# Editing an antibody Fv against a bacterial EthD domain-containing protein

A phenylalanine on a helix of the target, a bacterial EthD domain-containing protein, marked the middle of the binding site. A short valine-proline-histidine loop led into it, and an asparagine, a lysine, a second phenylalanine and a glutamate followed along the helix.

Target sequence: MIKVIAYYKNVEGKKFDIDYYLKKHLPFVQQICGESLKKISVDRGLFGNEPNSMPVYINVTHLYFENMDSFQSAMVPHFNKIFEDSPNFTDIEPVMQISEIIK

Starting Fv: VH: QVQLVQSGAEVKKPGSSVKVSCKASGGTSGVIMSNWVRQAPGQGLEWMGGIIHIFDFINYAQKFQGRVTITADKSTSTAYMELSSLRSEDTAVYYCARWELGDDKYGDAFAVWGQGTTVTVSS VL: QSVLTQPPSASGTPGQRVTISCSGSSSNIGANDVNWYQQLPGTAPKLLIYDNNERPSGVPDRFSGSKSGTSASLAISGLQSEDEADYYCAAYDTSLNAEVFGGGIKLTVL

This is the structural model for those sequences.
Amino acid sequence: MIKVIAYYKNVEGKKFDIDYYLKKHLPFVQQICGESLKKISVDRGLFGNEPNSMPVYINVTHLYFENMDSFQSAMVPHFNKIFEDSPNFTDIEPVMQISEIIK
Amino acid sequence: QVQLVQSGAEVKKPGSSVKVSCKASGGTSGVIMSNWVRQAPGQGLEWMGGIIHIFDFINYAQKFQGRVTITADKSTSTAYMELSSLRSEDTAVYYCARWELGDDKYGDAFAVWGQGTTVTVSS
Amino acid sequence: QSVLTQPPSASGTPGQRVTISCSGSSSNIGANDVNWYQQLPGTAPKLLIYDNNERPSGVPDRFSGSKSGTSASLAISGLQSEDEADYYCAAYDTSLNAEVFGGGIKLTVL
């Protein structure tokens, strides 16, 4: 199983509309990917290395797929549509990574 | 408005390699994927492969697997396509194309095309 | 051989309506949106229709697209001499993990 991870860095002056993200954006992504998208996990940043420090990422989202072929078939052809929605919830450019789940 | 400017025409011998560049300029935002499409004389369009810039994820058409290498340099906004072991049937116009993220959003279509690079493979 | 099938040519007279077909399969047109490209002689392709039936800015409304099952159609109403070009359908193919094109159709305006 693999996951596609979006990291939204905590940057002073930038915004992240979590309500739109959870109620509009992610349901739209789920609709596009259908049953190929097995799970979505969304993390809100609490703090960094030390207690009460600012978090490195304001949001981290994990999208779970069975394998690379499933991800390529379901999500890749629609990336432009997915990223066109970004201004509706954020002006932060995400850092993206694909990871294999090994435990 | 994003423009794609490709490197100039090339004449190559069989067995050699060619590397075509595609520089993006203008526009309000970059695209997240760049594609390469070729067209042999009197023939149709043929997708060769593409790169997702965010992941540096590269996908090749099976026909070209092992002969094509697609790369990108984000710092110069330039994509590259290198085709090795050239044959006479590789004589074609090579286009770069991509999605557009900006005020004019056109789904997942190739909204922006380079001018094309003519590659002639002859003895 | 192209993955998507188009007739090699079509013709019409000014003012007429022409329909250009594109046939695919469940892994391409059946699963994903269809785009259409116009190629004037000696030029790069130009996006004509996206997302099955949408027109980019600057494309006249006499161009329309549709999709049914694994087939797509491009219709040109009020045919004009400048519409003489090659027309390509395209879609992503989930079995190949690749963009696939039709073989192209040469439209002649008589």

All structures, and every gain, loss or tie in binding, were computed rather than measured. Numbering ran sequentially along each chain, not by an antibody scheme. Each variant was built on the best design so far, called the incumbent.

## Heavy-chain I to Y at position 52 and L to S at position 101

Note on I to Y at position 52 with L to S at position 101: the pair improved predicted affinity, and both edits were carried forward. In CDR-H2, I52 had rested against target V76 and F79, whereas Y52 lay along V76 and P77. In CDR-H3, serine gave up the leucine's contact with target E84, while the heavy-chain G107 backbone gained a hydrogen bond to that glutamate.

Heavy-chain F57 and W99 also gained packing, and I54 and F55 lost some. An aromatic ring may have suited the target's valine-proline surface, but this variant could not separate the two edits.

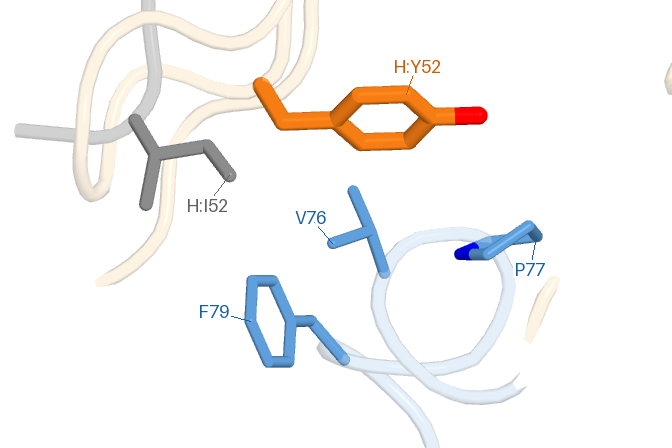
Heavy-chain I to Y at position 52 beside target V76, P77 and F79, with the old side chain gray, the new one orange and the target's residues blue. In every panel, a dashed line is a polar contact in that particular model; the text counts only contacts that most of the models share.

## Heavy-chain I to R at position 54

The variant with I to R at position 54 was predicted to keep about the affinity of the incumbent, which stayed in place. This CDR-H2 isoleucine had leaned on target F79 and F83, while arginine only grazed E93 and M96. Heavy-chain Y52 traded target P77 for F79, perhaps making up for some of the lost hydrophobic contact.

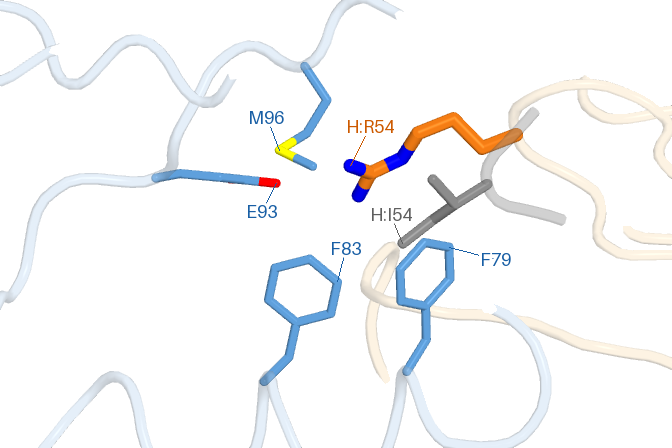
Heavy-chain I to R at position 54, with target F79, F83, E93 and M96.

## Heavy-chain W to H at position 99 and light-chain E to F at position 99

Scoring heavy-chain W to H and light-chain E to F, each at position 99, suggested better binding, and this variant became the incumbent. In CDR-H3, tryptophan had spanned target P77, F79 and N80. The smaller histidine engaged only N80, adding a hydrogen bond. In CDR-L3, glutamate had lacked a steady partner, and phenylalanine brushed target P77.

The gain came despite losing the salt bridge from light-chain D51 to target K81 and the contact of heavy-chain V31 with target F83.

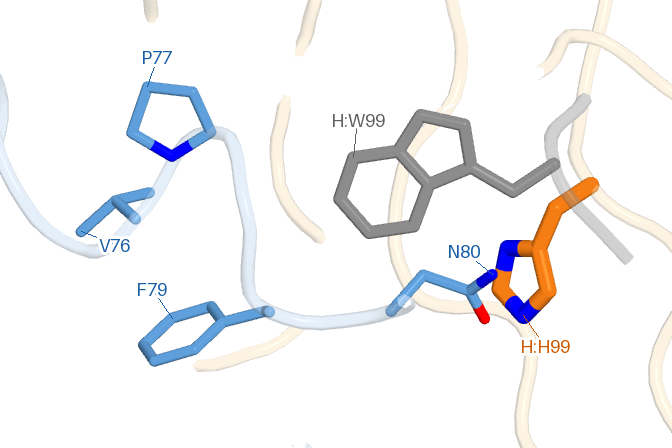
Heavy-chain W to H at position 99, with target V76, P77, F79 and N80.

## Heavy-chain I to H at position 32 and I to P at position 54

Here is what I to H at position 32 and I to P at position 54 did together: they raised predicted affinity, and both were kept. In CDR-H1, I32 had touched target N80 and F83, but histidine made no lasting contact. In CDR-H2, proline retained the isoleucine's packing against target F79 and F83. Proline may have stiffened its loop, although the contacts themselves did not explain the gain.

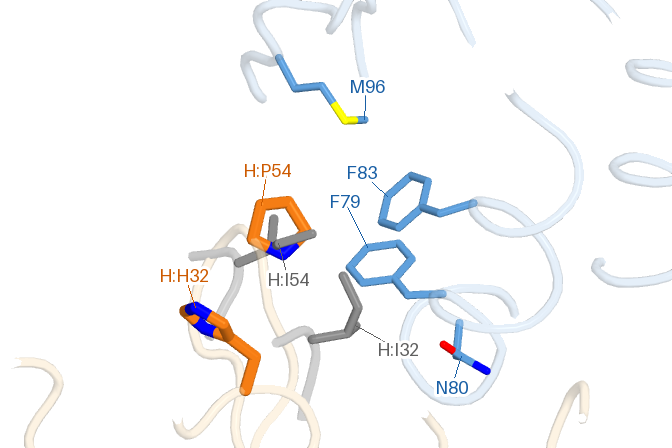
Heavy-chain I to P at position 54 and I to H at position 32, with target F79, N80, F83 and M96.

## Heavy-chain D to Y at position 104 and K to N at position 105

Note on D to Y at position 104 with K to N at position 105: the pair greatly weakened predicted affinity and was dropped. In CDR-H3, D104 had skimmed target E84, while K105 had lain against it and hydrogen-bonded to its backbone. The variant could not be placed reliably on the target, so its contacts were unknown. Removing a positive charge beside E84 was one plausible cost, but neither edit could be singled out.

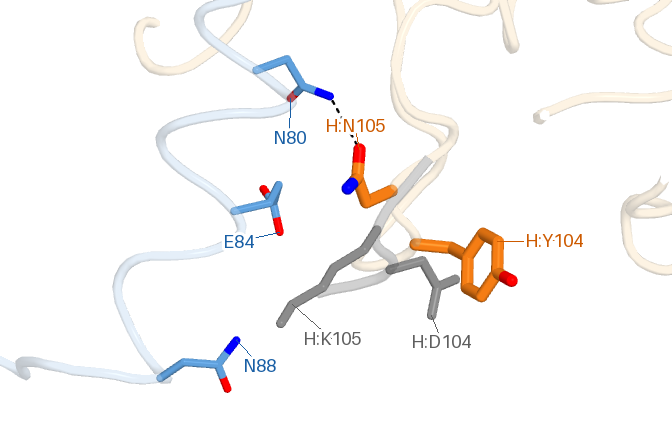
Heavy-chain K to N at position 105 and D to Y at position 104, with target N80, E84 and N88.

## Heavy-chain H to I at position 32

The variant with H to I at position 32 was predicted to lose affinity, so histidine stayed. The restored isoleucine made glancing contact with target N80, where histidine had no steady partner. This isolated a benefit of H32 in this incumbent, though one that direct contacts did not account for.

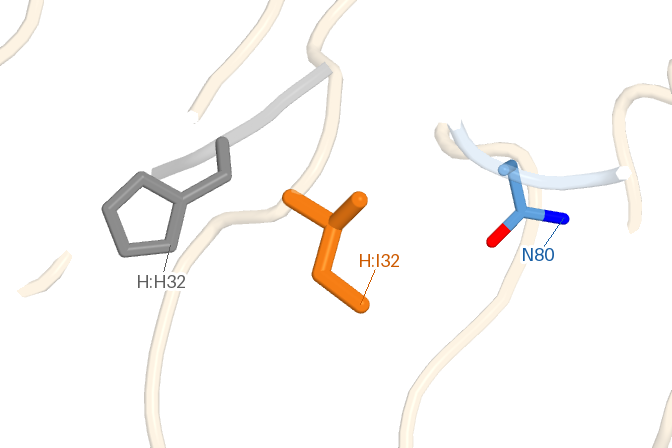
Heavy-chain H to I at position 32, with target N80.

## Heavy-chain Y to I at position 52

Scoring Y to I at position 52 suggested much poorer binding, and the incumbent stood. Tyrosine had covered target V76 and P77. Isoleucine met F79 instead, and the Fv shifted on the target. New packing appeared at heavy-chain V31, M33 and F55, but F57 left target V76, and the backbones of heavy-chain Y106 and G107 lost their hydrogen bonds to target E84. In this background, tyrosine seemed to help set the orientation of the whole Fv.

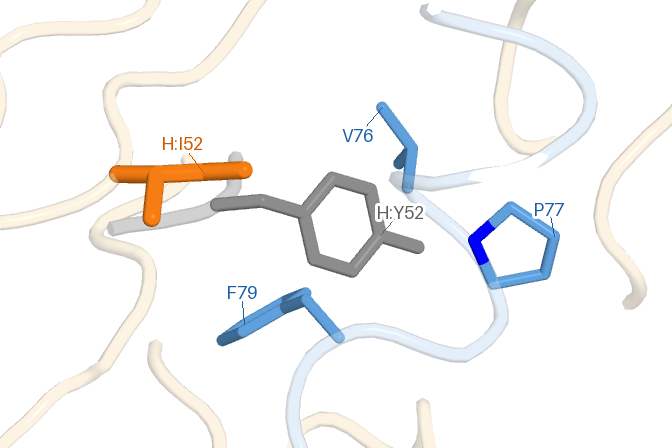
Heavy-chain Y to I at position 52, with target V76, P77 and F79.

## Heavy-chain K to E at position 105

Here is what K to E at position 105 did to the binder: it lowered predicted affinity, and lysine was retained. Glutamate still lay against target E84, but it lost the lysine's hydrogen bond to the E84 backbone and brought two negative charges together. Repulsion and the missing bond were the likely costs.

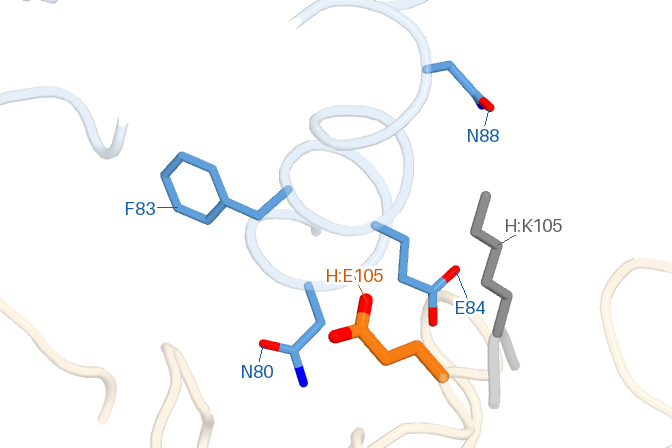
Heavy-chain K to E at position 105, with target N80, F83, E84 and N88.

## Heavy-chain Y to V at position 106

Note on Y to V at position 106: it improved predicted affinity and joined the incumbent. Both residues hydrogen-bonded to target E84 through their own backbone, so the contacts offered no explanation. The aromatic ring was evidently dispensable, and a beta-branched valine may have favored a suitable CDR-H3 shape.

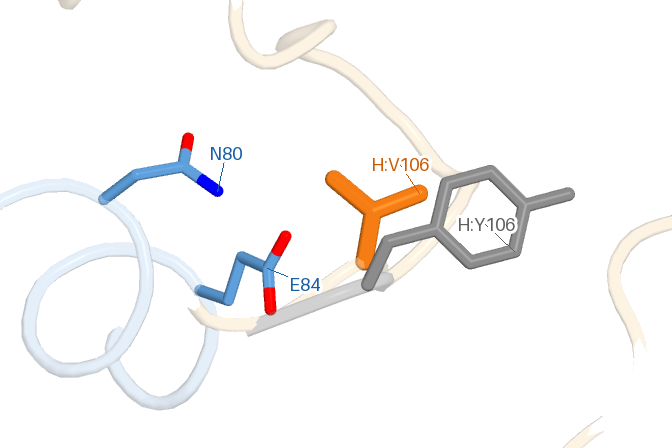
Heavy-chain Y to V at position 106, with target N80 and E84.

## Heavy-chain Y to I at position 52 and H to W at position 99

The variant with Y to I at position 52 and H to W at position 99 was predicted to lose a great deal of affinity and was set aside. Position 52 moved from target V76 to F79, and tryptophan reached F79 as well as the histidine's partner, N80.

Heavy-chain M33 lost target F79 and N80, and heavy-chain P54 lost F79, suggesting competition for one surface. Gains elsewhere, including the salt bridge from light-chain D51 to target K81, did not compensate.

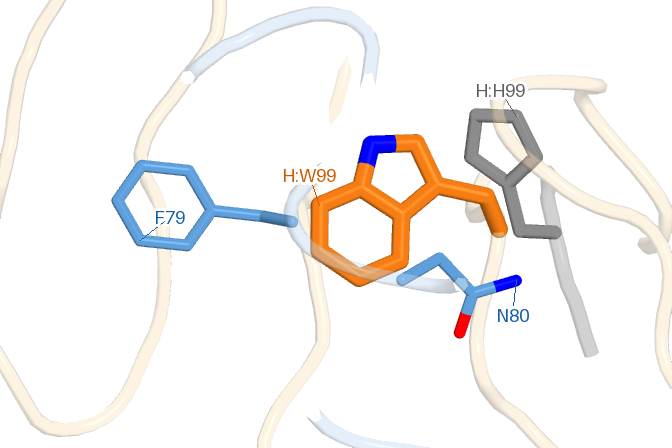
Heavy-chain H to W at position 99, with target F79 and N80.

## Heavy-chain D to Y at position 108

Scoring D to Y at position 108 suggested far poorer binding, so aspartate remained. This CDR-H3 residue had hydrogen-bonded to target H78 and nestled against H78 and K81. Tyrosine kept those contacts and added P77, and light-chain D51 regained its salt bridge. However, light-chain F99 lost target P77, and heavy-chain P54 lost target F79. A small acid probably suited the neighboring target lysine better than a bulky neutral ring did.

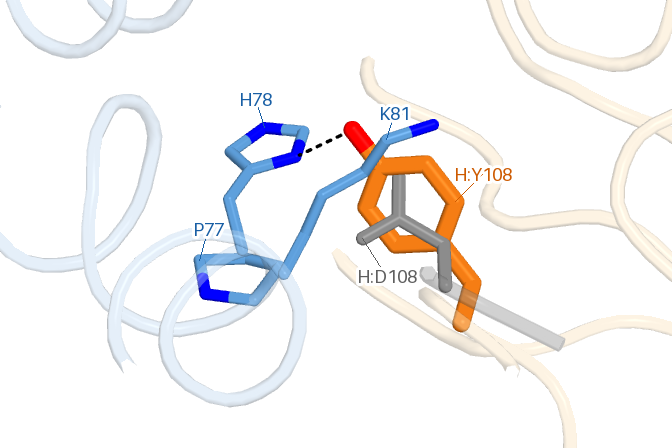
Heavy-chain D to Y at position 108, with target P77, H78 and K81.

## Heavy-chain H to I at position 32 and Y to I at position 52

Here is what H to I at position 32 and Y to I at position 52 did together: they left predicted affinity about unchanged, and the incumbent was kept. Neither residue at position 32 held a steady contact. This time I52 preserved the tyrosine's contact with target V76 and added F79, while heavy-chain M33 and light-chain F99 lost their packing.

Each edit alone had hurt the previous incumbent, so their effects appeared to depend on context. Keeping V76 may have mattered, since I52 had missed it in both large losses involving that edit.

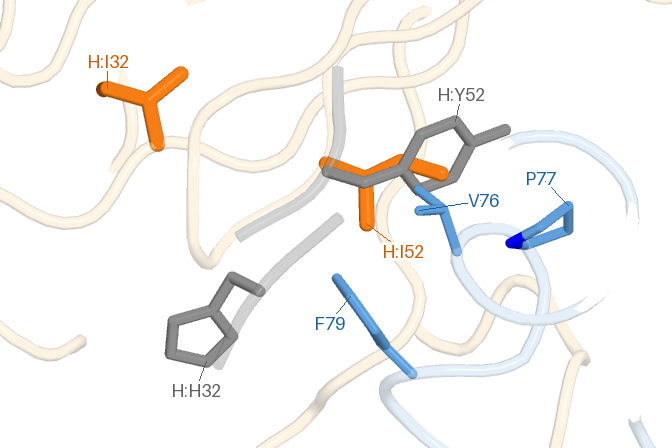
Heavy-chain Y to I at position 52 and H to I at position 32, with target V76, P77 and F79.

## Heavy-chain E to D at position 100

Note on E to D at position 100: it left predicted affinity roughly as it was and was not adopted. This CDR-H3 glutamate had only just reached target N80, and the shorter aspartate made no consistent contact. That marginal touch apparently contributed little.

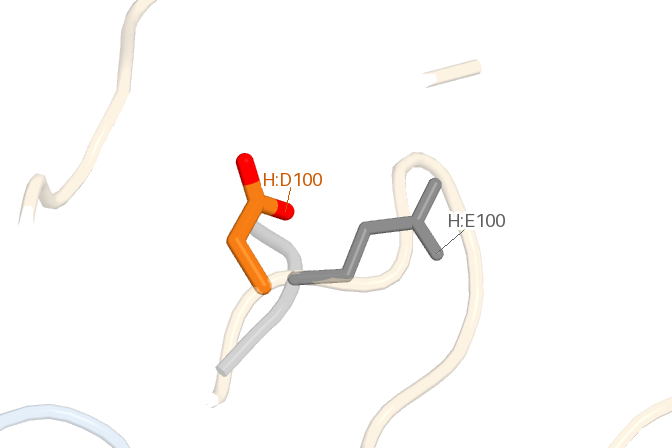
Heavy-chain E to D at position 100, with no target residue near enough to be drawn.

## Heavy-chain H to W at position 99

The variant with H to W at position 99 was predicted to lose affinity, and histidine stayed. Histidine had sat against target N80. Tryptophan covered both F79 and N80, and heavy-chain M33 lost its hold on them. This isolated a preference for the smaller, more polar ring. Crowding was a possible cause, although the same M33 contacts had been lost without penalty in the variant carrying I32 and I52.

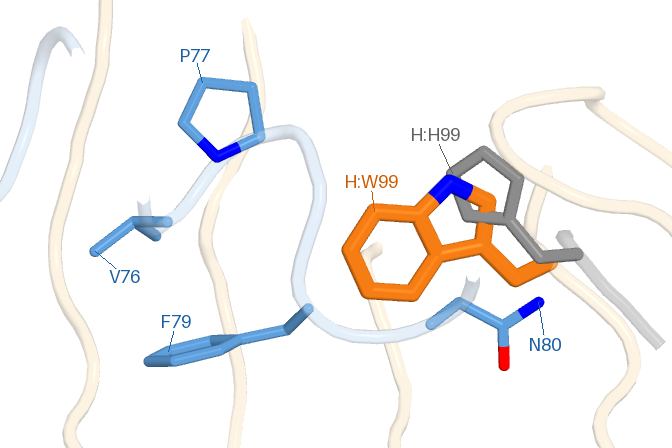
Heavy-chain H to W at position 99, with target V76, P77, F79 and N80.

## Heavy-chain H to I at position 32 and H to W at position 99

Scoring H to I at position 32 with H to W at position 99 suggested poorer binding, and neither edit was kept. Position 32 again had no steady partner, and tryptophan again spread from target N80 onto F79. Heavy-chain M33 lost both residues and P54 lost F79, while Y52 gained F79 and light-chain D51 recovered its salt bridge. I32 did not offset tryptophan as it had seemed to offset I52.

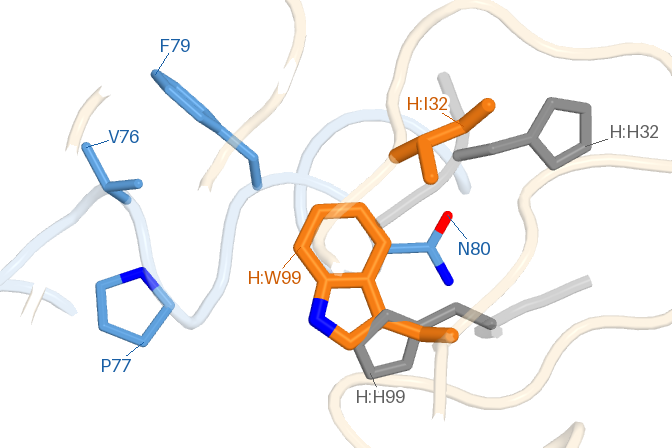
Heavy-chain H to W at position 99 and H to I at position 32, with target V76, P77, F79 and N80.

## The overall best design

The best design was the incumbent formed by heavy-chain Y to V at position 106, and its predicted binding was far better than that of the start. It carried heavy-chain H32, Y52, P54, H99, S101 and V106, plus light-chain F99, and its interface was modelled with confidence. The edits giving P54, S101 and F99 were never tested alone.

Final Fv: VH: QVQLVQSGAEVKKPGSSVKVSCKASGGTSGVHMSNWVRQAPGQGLEWMGGIYHPFDFINYAQKFQGRVTITADKSTSTAYMELSSLRSEDTAVYYCARHESGDDKVGDAFAVWGQGTTVTVSS VL: QSVLTQPPSASGTPGQRVTISCSGSSSNIGANDVNWYQQLPGTAPKLLIYDNNERPSGVPDRFSGSKSGTSASLAISGLQSEDEADYYCAAYDTSLNAFVFGGGIKLTVL

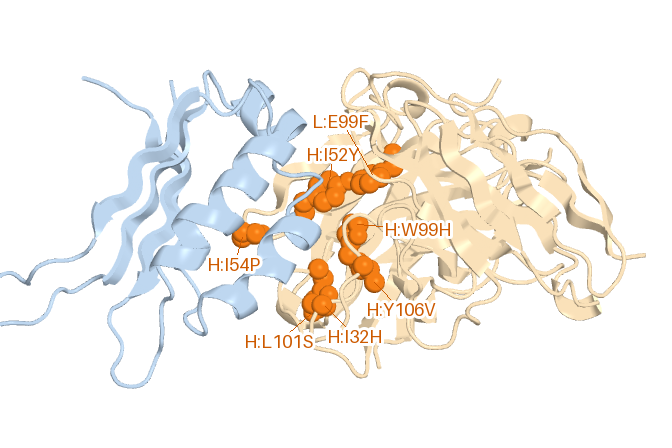
The final complex, with the target pale blue, the binder pale orange and side chains that differ from the start as orange spheres.

## What this target wanted from a binder

The predictions favored hydrophobic packing from heavy-chain CDR-H2, with Y52 on target V76 and a compact residue such as P54 on F79 and F83. Heavy-chain F55 lay on the target's M96 to I98 strand, and F57 on the patch around M68 and F71. Light-chain Y92 met target S73, P77 and H78, and light-chain D33 paired with K81. These last four binder positions were never varied.

In heavy-chain CDR-H3, the predictions favored histidine at 99 against target N80, lysine at 105 beside E84, and a small acid at 108 by H78 and K81. Positions 106 and 107 bound through their backbones, with valine preferred to tyrosine at 106.

They disfavored heavy-chain tryptophan at 99, glutamate at 105 and tyrosine at 108, even where the larger rings touched more of the target. Isoleucine at heavy-chain 32 or 52 was disfavored singly but tolerated as a pair, so those positions were best judged together.